Substitutions in an antibody Fv modelled against a DprA winged helix protein

The target was a DprA winged helix domain-containing protein from Chloroflexota, possibly a single domain of it.

Target sequence: MPRREWSRPFPEIKAQILRVLQTDTAHSSDTLVQATGLPFEDVISALRMLRHSGELDFEPEWAGEGVMSAAHNVRLREPNPSSQDH

Starting Fv, numbered sequentially along each chain: VH: QVQLQQSGAELVKPGASVKLSCKASGYTFTSYSMNWVRQRPEQGLEWIGWIWPRFDVSQYNEKFKGKATLTTDTSSSTAYMQLSRLTSEDSAVYFCAREQGRNLFAYWGQGTLVTVSA VL: DIVMTQSPATLSVTPGDRVSLSCRASQSISNYLHWYQQKSHESPRLLIKYASQSVSGIPSRFSGSGSGSDFTLSINSVEPEDVGVYYCQNALSTSATFGAGTKLELK

This is the structural model for those sequences.
């Protein structure tokens, strides 16, 4: 596949986003930009890829034909629930 | 109760490598990232990097790229840090710490002393 | 990179004193700051999370305040077991940056 025009290697972008989501609190694309320091375009593109791959979810906000202007309620997708630790 | 049990002290020669371990219990190992922190004598805490087994991702402090390598073994709930090409500057106590997000290190291992001596 | 600056480097106190330890971030980090205590030959211990939130098992004499770039850890009546080094930690950035620490010692 063609490489995207990322500001840095995608694995680094992915790691930074996932680390911020390692909380009980849902985030938005804006809070992710603030927390990671990544460009907005990198955050939006990475969120779409990670949602497609099933690693996270969010509610998109659209500004037109296929242009996502924000993502809301960004959270990690839960794996299958495990047994309660005892 | 969450526990992080680190491997014992290491005495090594310059140029060698060492692999430190941090065995976790009391929680689902893959659900949380594991961080590593260095503390040299009379110095503060230096974050080395983190690894999150669930997503197979890691991030390193630029200072430690090429020095530290983080891995995990999920079957034994153990995180590892390999330190390579050791010098006297690497003599320190090394801690593992479980993160709960936003760099919140609520659980720490007891630390492993590494002494690099000619 | 966000630099965390702690002052003073050393604070000599008498039991019963009310003390304040300062931490300043080089740019705003909102309330994303944690405080840790490290006693001699021990691992760090989380004292205060998110600038001002209490942590279970930590004595109530410890409190945190501040937001933005200026933060304070207060001990309202120092006890002898409080001797140790206190670190602030940037919790906004994906890199876990610590201040250099403030050593609390008895006079």
């Amino acid at each position: 596949m063609p490489r995207r025009e990322w500001s840095r290697p995608f694995p680094e972008i992915k790691a930074q986003i996932l680390r911020v989501l390692q909380t009980d609190t849902a985030h938005s694309s804006d809070t992710l930009v603030q927390a990671t320091g990544l460009p907005f375009e990198d955050v939006i593109s990475a969120l779409r890829m990670l949602r497609h791959s099933g690693e996270l979810d969010f509610e998109p906000e659209w500004a037109g034909e296929g242009v996502m202007s924000a993502a809301h309620n960004v959270r990690l997708r839960e794996p299958n629930p495990s047994s309660q630790d005892h | 109760q969450v526990q992080l049990q680190q491997s014992g002290a290491e005495l090594v020669k310059p140029g060698a490598s060492v692999k430190l371990s941090c065995k976790a219990s009391g929680y689902t190992f893959t659900s949380y990232s594991m961080n590593w922190v260095r503390q040299r004598p009379e110095q503060g805490l230096e974050w080395i990097g983190w690894i999150w087994p669930r997503f197979d991702v890691s991030q390193y402090n630029e200072k430690f790229k090429g020095k530290a390598t983080l891995t995990t073994d999920t079957s034994s709930s153990t995180a590892y840090m390999q330190l390579s090409r050791l010098t006297s500057e690497d003599s320190a106590v090394y801690f593992c710490a479980r993160e709960q997000g936003r760099n919140l290190f609520a659980y720490w291992g007891q630390g492993t002393l590494v002494t690099v001596s000619a | 990179d966000i630099v965390m600056t702690q002052s003073p480097a050393t604070l000599s106190v008498t039991p019963g004193d009310r003390v304040s330890l300062s931490c300043r971030a080089s740019q705003s980090i909102s309330n994303y700051l944690h405080w840790y205590q490290q006693k001699s030959h021990e691992s760090p211990r989380l004292l205060i999370k998110y600038a001002s939130q209490s942590v279970s098992g930590i004595p109530s004499r410890f409190s945190g305040s501040g937001s933005g770039s200026d933060f304070t850890l207060s001990i309202n009546s120092v006890e002898p077991e409080d001797v140790g080094v206190y670190y602030c930690q940037n919790a906004l950035s994906t890199s876990a940056t610590f201040g250099a620490g403030t050593k609390l010692e008895l006079k």

All structures and binding effects were computational predictions, and none was measured experimentally.

The first variant carried heavy p.Glu99Asn in CDR-H3, where the glutamate formed a salt bridge with target Arg19 and packed against target Arg19 and Gln22. Versus the parent (the best design so far, here the starting Fv), it was predicted to be the weaker binder. It could not be placed reliably on the target, plausibly because a shorter, neutral amide cannot balance the arginine's charge.

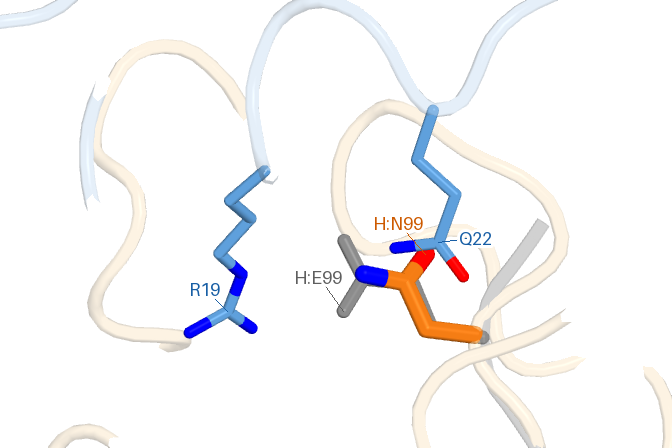
Heavy p.Glu99Asn is laid onto the parent's pose beside target Arg19 and Gln22, with the old side chain gray, the new one orange and target residues blue. Only one of the repeated predictions is pictured each time, with dashes for its possible hydrogen bonds; some don't hold up in repeat predictions, and the text doesn't count them.

Heavy p.Phe55Val replaced a CDR-H2 ring that lay against target Leu18, Glu55 and Leu76. Predicted recognition of the target was poorer than in the parent. The binding mode was uncertain, but valine may have been too small to cover the two leucines.

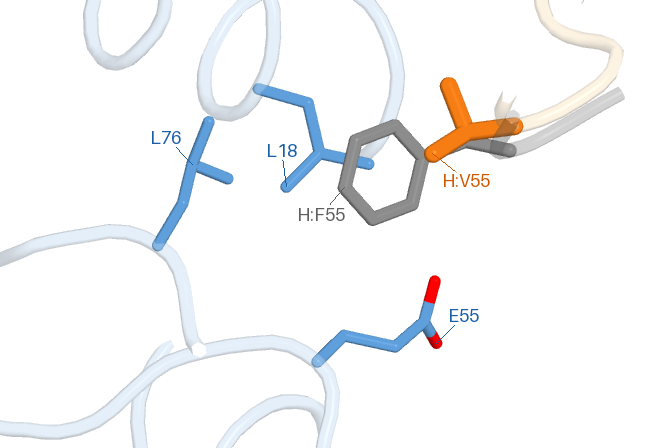
Heavy p.Phe55Val is shown with target Leu18, Glu55 and Leu76.

Heavy p.Glu99Asp, p.Arg102Phe and p.Asn103Asp were combined in CDR-H3. Heavy Glu99 and Asn103 both bonded to target Arg19, while heavy Arg102 only grazed target Val20, Thr23, His27 and Ala35. With these substitutions, predicted binding suffered. No dependable pose emerged, so the cause could not be assigned, although extra negative charge near the arginine was evidently not enough.

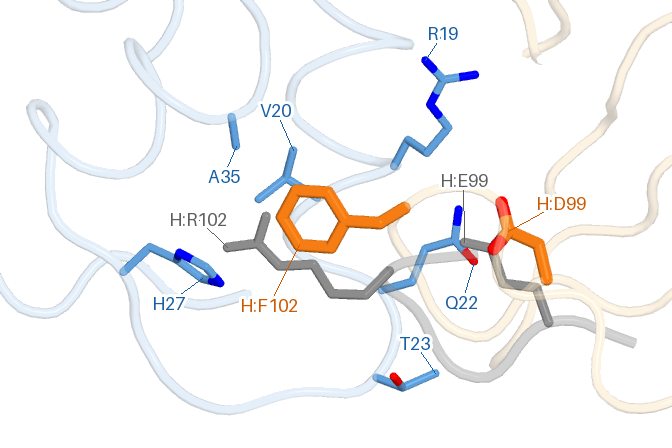
Heavy p.Arg102Phe and p.Glu99Asp are shown with target Arg19, Val20, Gln22, Thr23, His27 and Ala35.

The next variant joined heavy p.Arg54Ile (CDR-H2), heavy p.Phe105Tyr (CDR-H3) and light p.Leu92Phe (CDR-L3). The original arginine hydrogen-bonded to the target Arg77 backbone and rested on target Pro79, the phenylalanine brushed target Arg19, and the leucine packed against target Ala35. Benchmarked against the parent, the variant ranked lower for predicted binding. Its pose was unresolved. Isoleucine cannot supply that side-chain hydrogen bond, but either of the other substitutions could also have contributed.

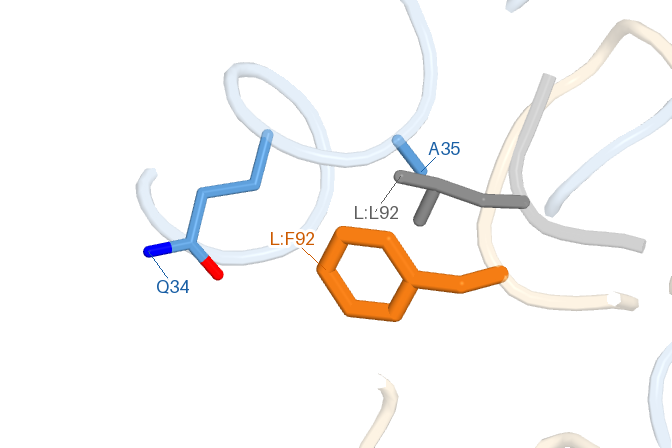
Light p.Leu92Phe is shown with target Gln34 and Ala35.

Heavy p.Ser33Glu (CDR-H1), p.Ser58Thr (CDR-H2) and p.Glu99His were tested together. Heavy Ser33 hydrogen-bonded to target Gln22 through both backbone and side chain, heavy Ser58 lay at the edge of target Ala15, and heavy Glu99 paired with target Arg19. Introducing them brought a predicted decline in binding. The complex was poorly defined, perhaps because two polar anchors had been altered at once.

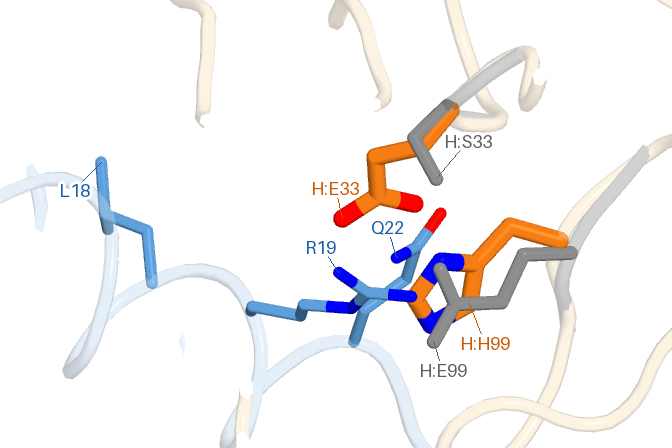
Heavy p.Ser33Glu and p.Glu99His are laid onto the parent's pose beside target Leu18, Arg19 and Gln22.

Heavy p.Arg102Val was combined with light p.Leu92Gln and p.Ser93Thr in CDR-L3. All three original residues lay near target Ala35, but only the leucine packed against it. Versus the parent, this variant was predicted to be a far stronger binder, and it became the new parent. Heavy Val102 settled against target Val20 and Ala35. Light Gln92 kept the Ala35 contact and hydrogen-bonded to the target Gln34 backbone. Light Thr93 hydrogen-bonded to target Gln16, packed against target Gln16 and Arg19, and made a backbone-to-backbone bond with target Ala35.

The pose also shifted. Heavy Trp52 reached target Arg19, and heavy Gln59 and Glu99 gained hydrogen bonds to target Gln16 and Gln22, respectively. Heavy Phe55 lost target Glu55, and heavy Val57 lost target Lys14 and Leu18. A compact nonpolar residue on the Val20–Ala35 patch, with polar partners for the nearby backbone, probably suited this surface, though no substitution could be credited alone.

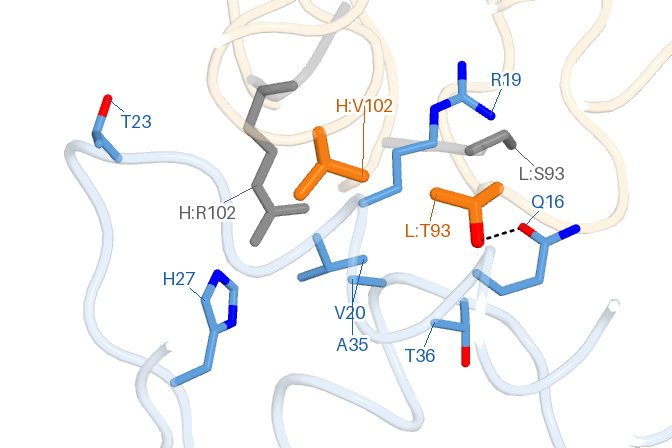
Light p.Ser93Thr and heavy p.Arg102Val are shown with target Gln16, Arg19, Val20, Thr23, His27, Ala35 and Thr36.

Heavy p.Asn103Tyr was then tested with light p.Ser30Arg (CDR-L1) and p.Thr94Asp (CDR-L3). The asparagine hydrogen-bonded to target Arg19, and the serine skimmed target Gln34. The threonine packed against target Arg8, Gln16, Thr36 and Leu38 and made two hydrogen bonds to the Thr36 backbone. Predicted recognition was far poorer than in the parent. Light Arg30 packed against target Gln34, but heavy Tyr103 merely rested on target Arg19 and light Asp94 retained only target Gln16. Heavy Asn35 and Trp52 also lost their hold on Arg19, and heavy Glu99 its bond to target Gln22. The lost hydrogen bonds and packing probably outweighed the added contact.

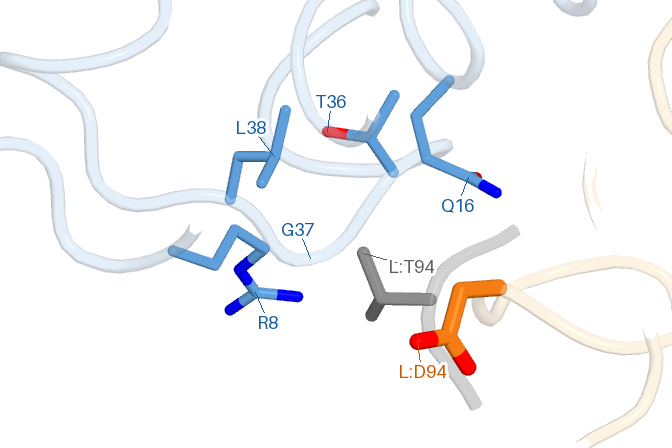
Light p.Thr94Asp is shown with target Arg8, Gln16, Thr36, Gly37 and Leu38.

Heavy p.Glu99Thr replaced the glutamate that now both paired with target Arg19 and hydrogen-bonded to target Gln22. Predicted binding suffered severely. No trustworthy pose was obtained, and threonine presumably lacked both the reach and the charge to engage the arginine.

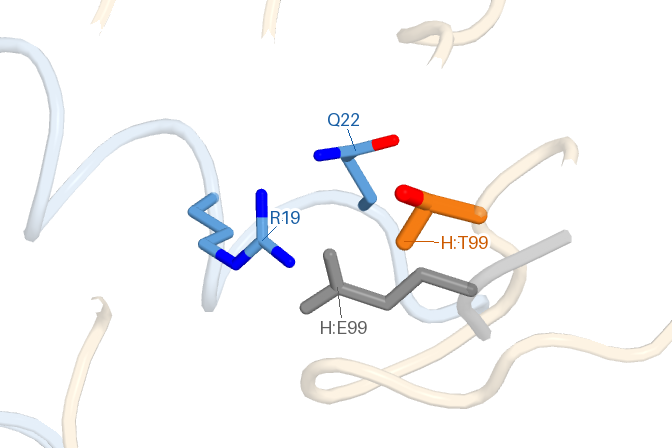
Heavy p.Glu99Thr is shown with target Arg19 and Gln22.

Heavy p.Glu99Asn was retested in this parent, again replacing the partner of target Arg19 and Gln22. Benchmarked against the parent, it ranked lower for predicted binding. The asparagine kept the packing and hydrogen bond with Gln22, but both it and heavy Trp52 lost contact with Arg19. Satisfying the glutamine apparently did not make up for the salt bridge.

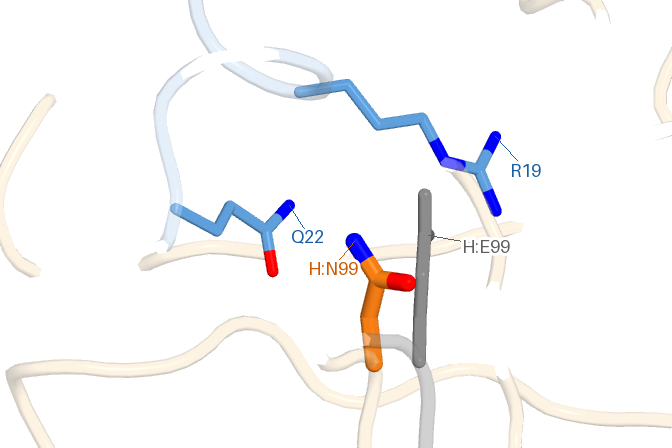
Heavy p.Glu99Asn is shown with target Arg19 and Gln22.

Heavy p.Tyr32Phe (CDR-H1) was paired with light p.Tyr32Val (CDR-L1). The heavy tyrosine scarcely met target Gln22, whereas the light one packed against target Gln34 and Ala35. Introducing the pair produced a steep decline in predicted binding. The pose was uncertain. Removing the well-packed light-chain ring seemed the likelier cause, but it was not tested separately.

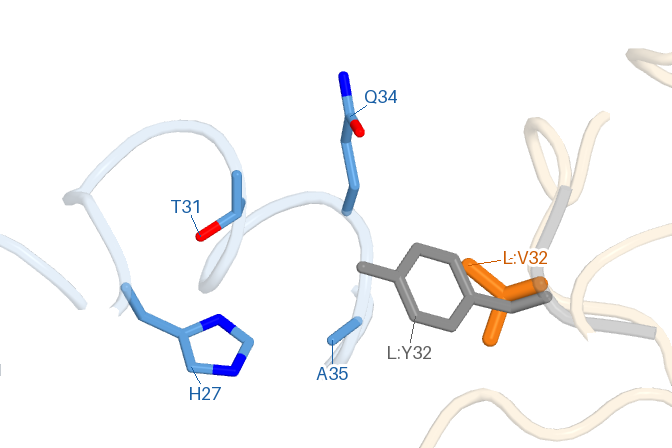
Light p.Tyr32Val is shown with target His27, Thr31, Gln34 and Ala35.

Heavy p.Tyr32Leu changed only the tyrosine that lay marginally against target Gln22. Versus the parent, the variant was predicted to be the stronger binder, and it was carried forward. The leucine packed against Gln22, suggesting that a smaller, branched side chain fitted beside the glutamine better than a flat ring.

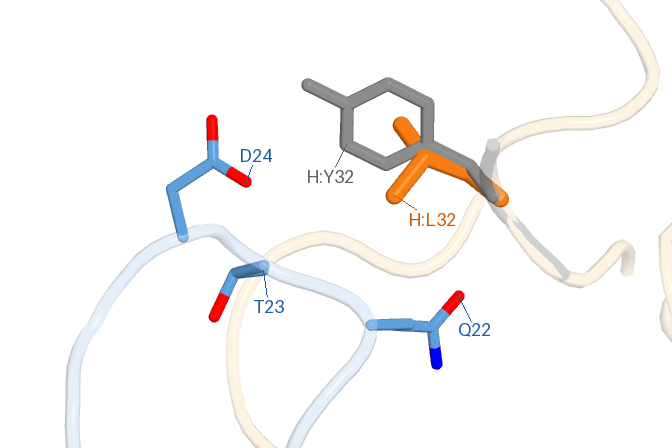
Heavy p.Tyr32Leu is shown with target Gln22, Thr23 and Asp24.

Heavy p.Ser31Arg (CDR-H1) and p.Val57Met (CDR-H2) replaced a serine in faint contact with target Gln22 and a valine packed against target Ala15. Predicted recognition improved over the parent, and both substitutions were retained. The arginine formed a salt bridge with Glu78 in a target loop, and the methionine spread across Lys14, Ala15 and Leu18 on a target helix. Light Ser30 gained packing against target Gln34, while heavy Glu99 lost its hydrogen bond to target Gln22. Both longer side chains probably helped by reaching compatible partners, but their shares were unknown.

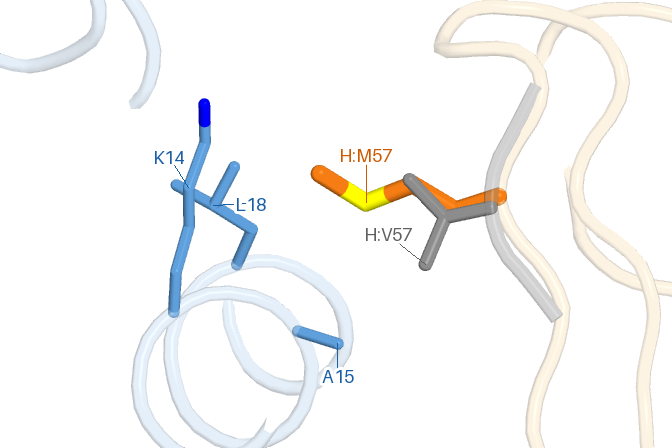
Heavy p.Val57Met is shown with target Lys14, Ala15 and Leu18.

Heavy p.Leu32Tyr and p.Met57Arg exchanged the leucine on target Gln22 and the methionine on target Lys14, Ala15 and Leu18. Predicted binding suffered heavily. The tyrosine made no stable contact, and the arginine kept only Leu18. Heavy Ser33 lost its backbone bond to Gln22, and heavy Trp50 and Trp52 came away from Ala15 and Leu18, respectively. The reversion undid an earlier gain, and a positive charge probably suited neither the nonpolar patch nor the neighboring lysine.

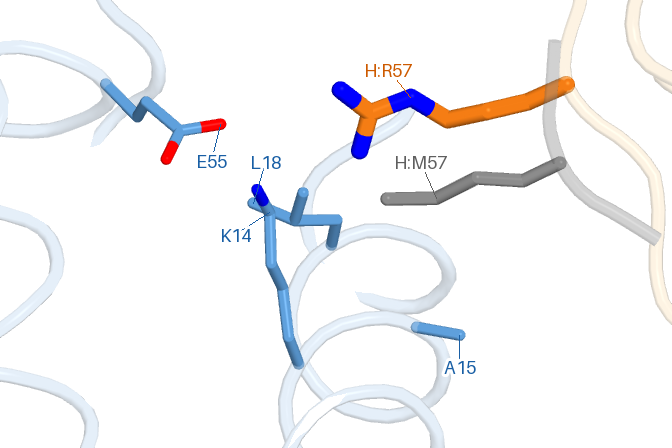
Heavy p.Met57Arg is shown with target Lys14, Ala15, Leu18 and Glu55.

Heavy p.Ser33Asp replaced the serine that was doubly hydrogen-bonded to target Gln22. Benchmarked against the parent, it ranked far lower for predicted binding. It had no well-defined pose. Like the glutamate tried here earlier, aspartate is larger than serine and lacks its hydrogen-bond donor, which may explain the poor tolerance.

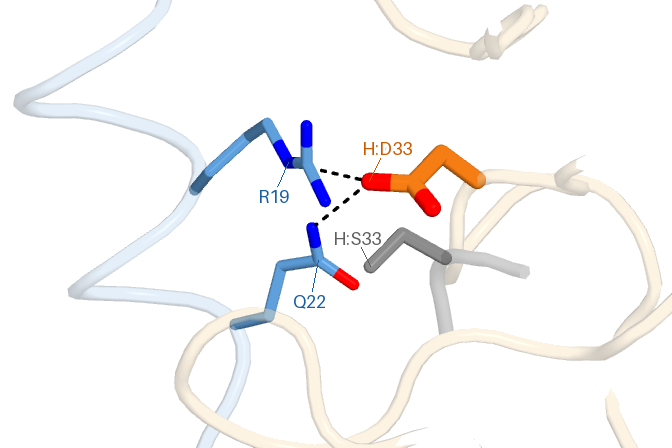
Heavy p.Ser33Asp is shown with target Arg19 and Gln22.

Heavy p.Leu32Tyr and p.Glu99Asp were combined with light p.Thr93Ser. The leucine packed against target Gln22, the glutamate engaged target Arg19 and Gln22, and the threonine contacted target Gln16, Arg19 and Ala35. Introducing the three caused a large decline in predicted binding. Heavy Tyr32 still met Gln22, and heavy Asp99 kept the salt bridge and hydrogen-bonded to Gln22. However, light Ser93 held no persistent contact, and light Ser30 left target Gln34. The contacts pointed to light position 93, where threonine's methyl group may help seat the loop, although the heavy substitutions could not be excluded.

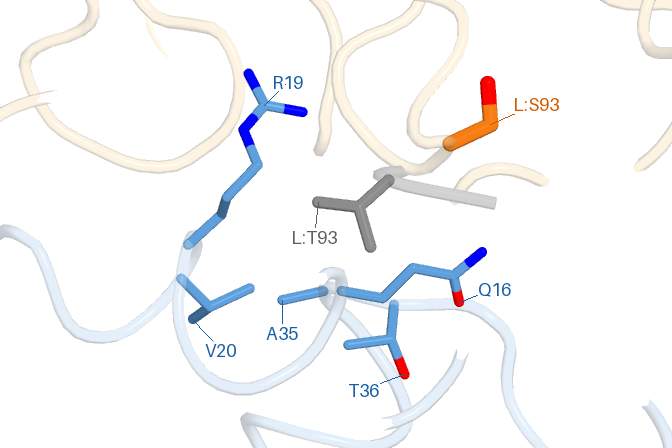
Light p.Thr93Ser is shown with target Gln16, Arg19, Val20, Ala35 and Thr36.

Heavy p.Asn35Phe (CDR-H1) and light p.Thr93Arg replaced an asparagine now only loosely touching target Arg19 and the threonine bonded to target Gln16 and Ala35. Versus the parent, the variant was predicted to be a far weaker binder. The phenylalanine packed against Arg19, but light Arg93 lost the threonine's contacts and approached the like-charged target Arg8. Despite some gains elsewhere, heavy Gln59 lost its bond to Gln16, and light Ser30 and Thr94 lost target Gln34 and Arg8, respectively. Repulsion and added bulk probably disturbed CDR-L3.

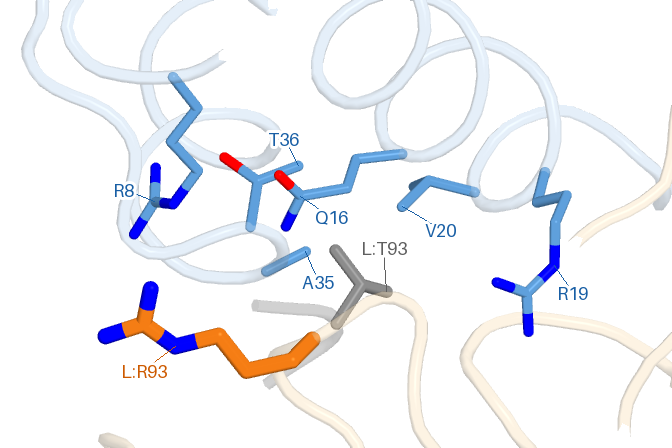
Light p.Thr93Arg is shown with target Arg8, Gln16, Arg19, Val20, Ala35 and Thr36.

The best design overall carried heavy p.Ser31Arg, p.Tyr32Leu, p.Val57Met and p.Arg102Val with light p.Leu92Gln and p.Ser93Thr. It was predicted to bind far better than the starting Fv, and its interface was modelled with confidence.

Final Fv: VH: QVQLQQSGAELVKPGASVKLSCKASGYTFTRLSMNWVRQRPEQGLEWIGWIWPRFDMSQYNEKFKGKATLTTDTSSSTAYMQLSRLTSEDSAVYFCAREQGVNLFAYWGQGTLVTVSA VL: DIVMTQSPATLSVTPGDRVSLSCRASQSISNYLHWYQQKSHESPRLLIKYASQSVSGIPSRFSGSGSGSDFTLSINSVEPEDVGVYYCQNAQTTSATFGAGTKLELK

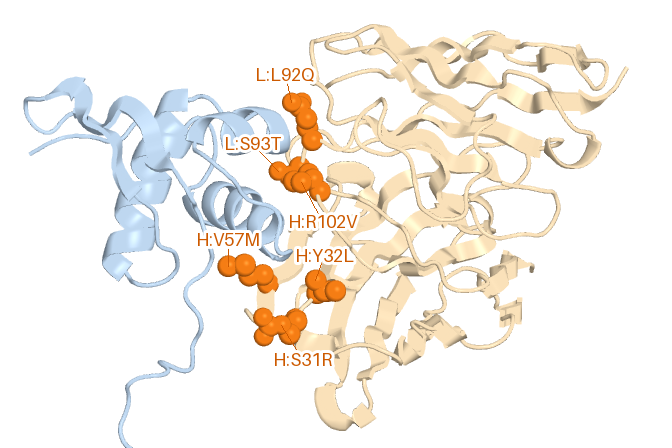
The whole final complex is shown with the target pale blue, the binder pale orange and the side chains that differ from the start as orange spheres.

Overall, the predictions favored a binder centered on target Arg19 and Gln22. Arg19 was best served by an acid, heavy Glu99, supported by a hydrogen bond from heavy Asn103 and packing from heavy Trp50 and Trp52. Gln22 suited a small hydroxyl at heavy 33 and leucine at heavy 32. The surface formed by target Lys14, Ala15, Leu18 and Leu76 favored large nonpolar residues, including heavy Phe55 and Met57, while target Val20 and Ala35 accepted the compact heavy Val102. Target Gln16 and the stretch from Gln34 to Thr36 favored neutral hydrogen-bonding residues, namely light Gln92, Thr93 and Thr94, with light Tyr32 packed alongside. At the rim, heavy Arg31 and Arg54 complemented target Glu78 and the Arg77 backbone.

The predictions disfavored neutralizing heavy Glu99, shrinking heavy Phe55 or placing an acid at heavy 33. On the less direct evidence of combined substitutions, they also argued against positive charge facing target Arg8 or Lys14, and against replacing light Tyr32, Thr93 or Thr94.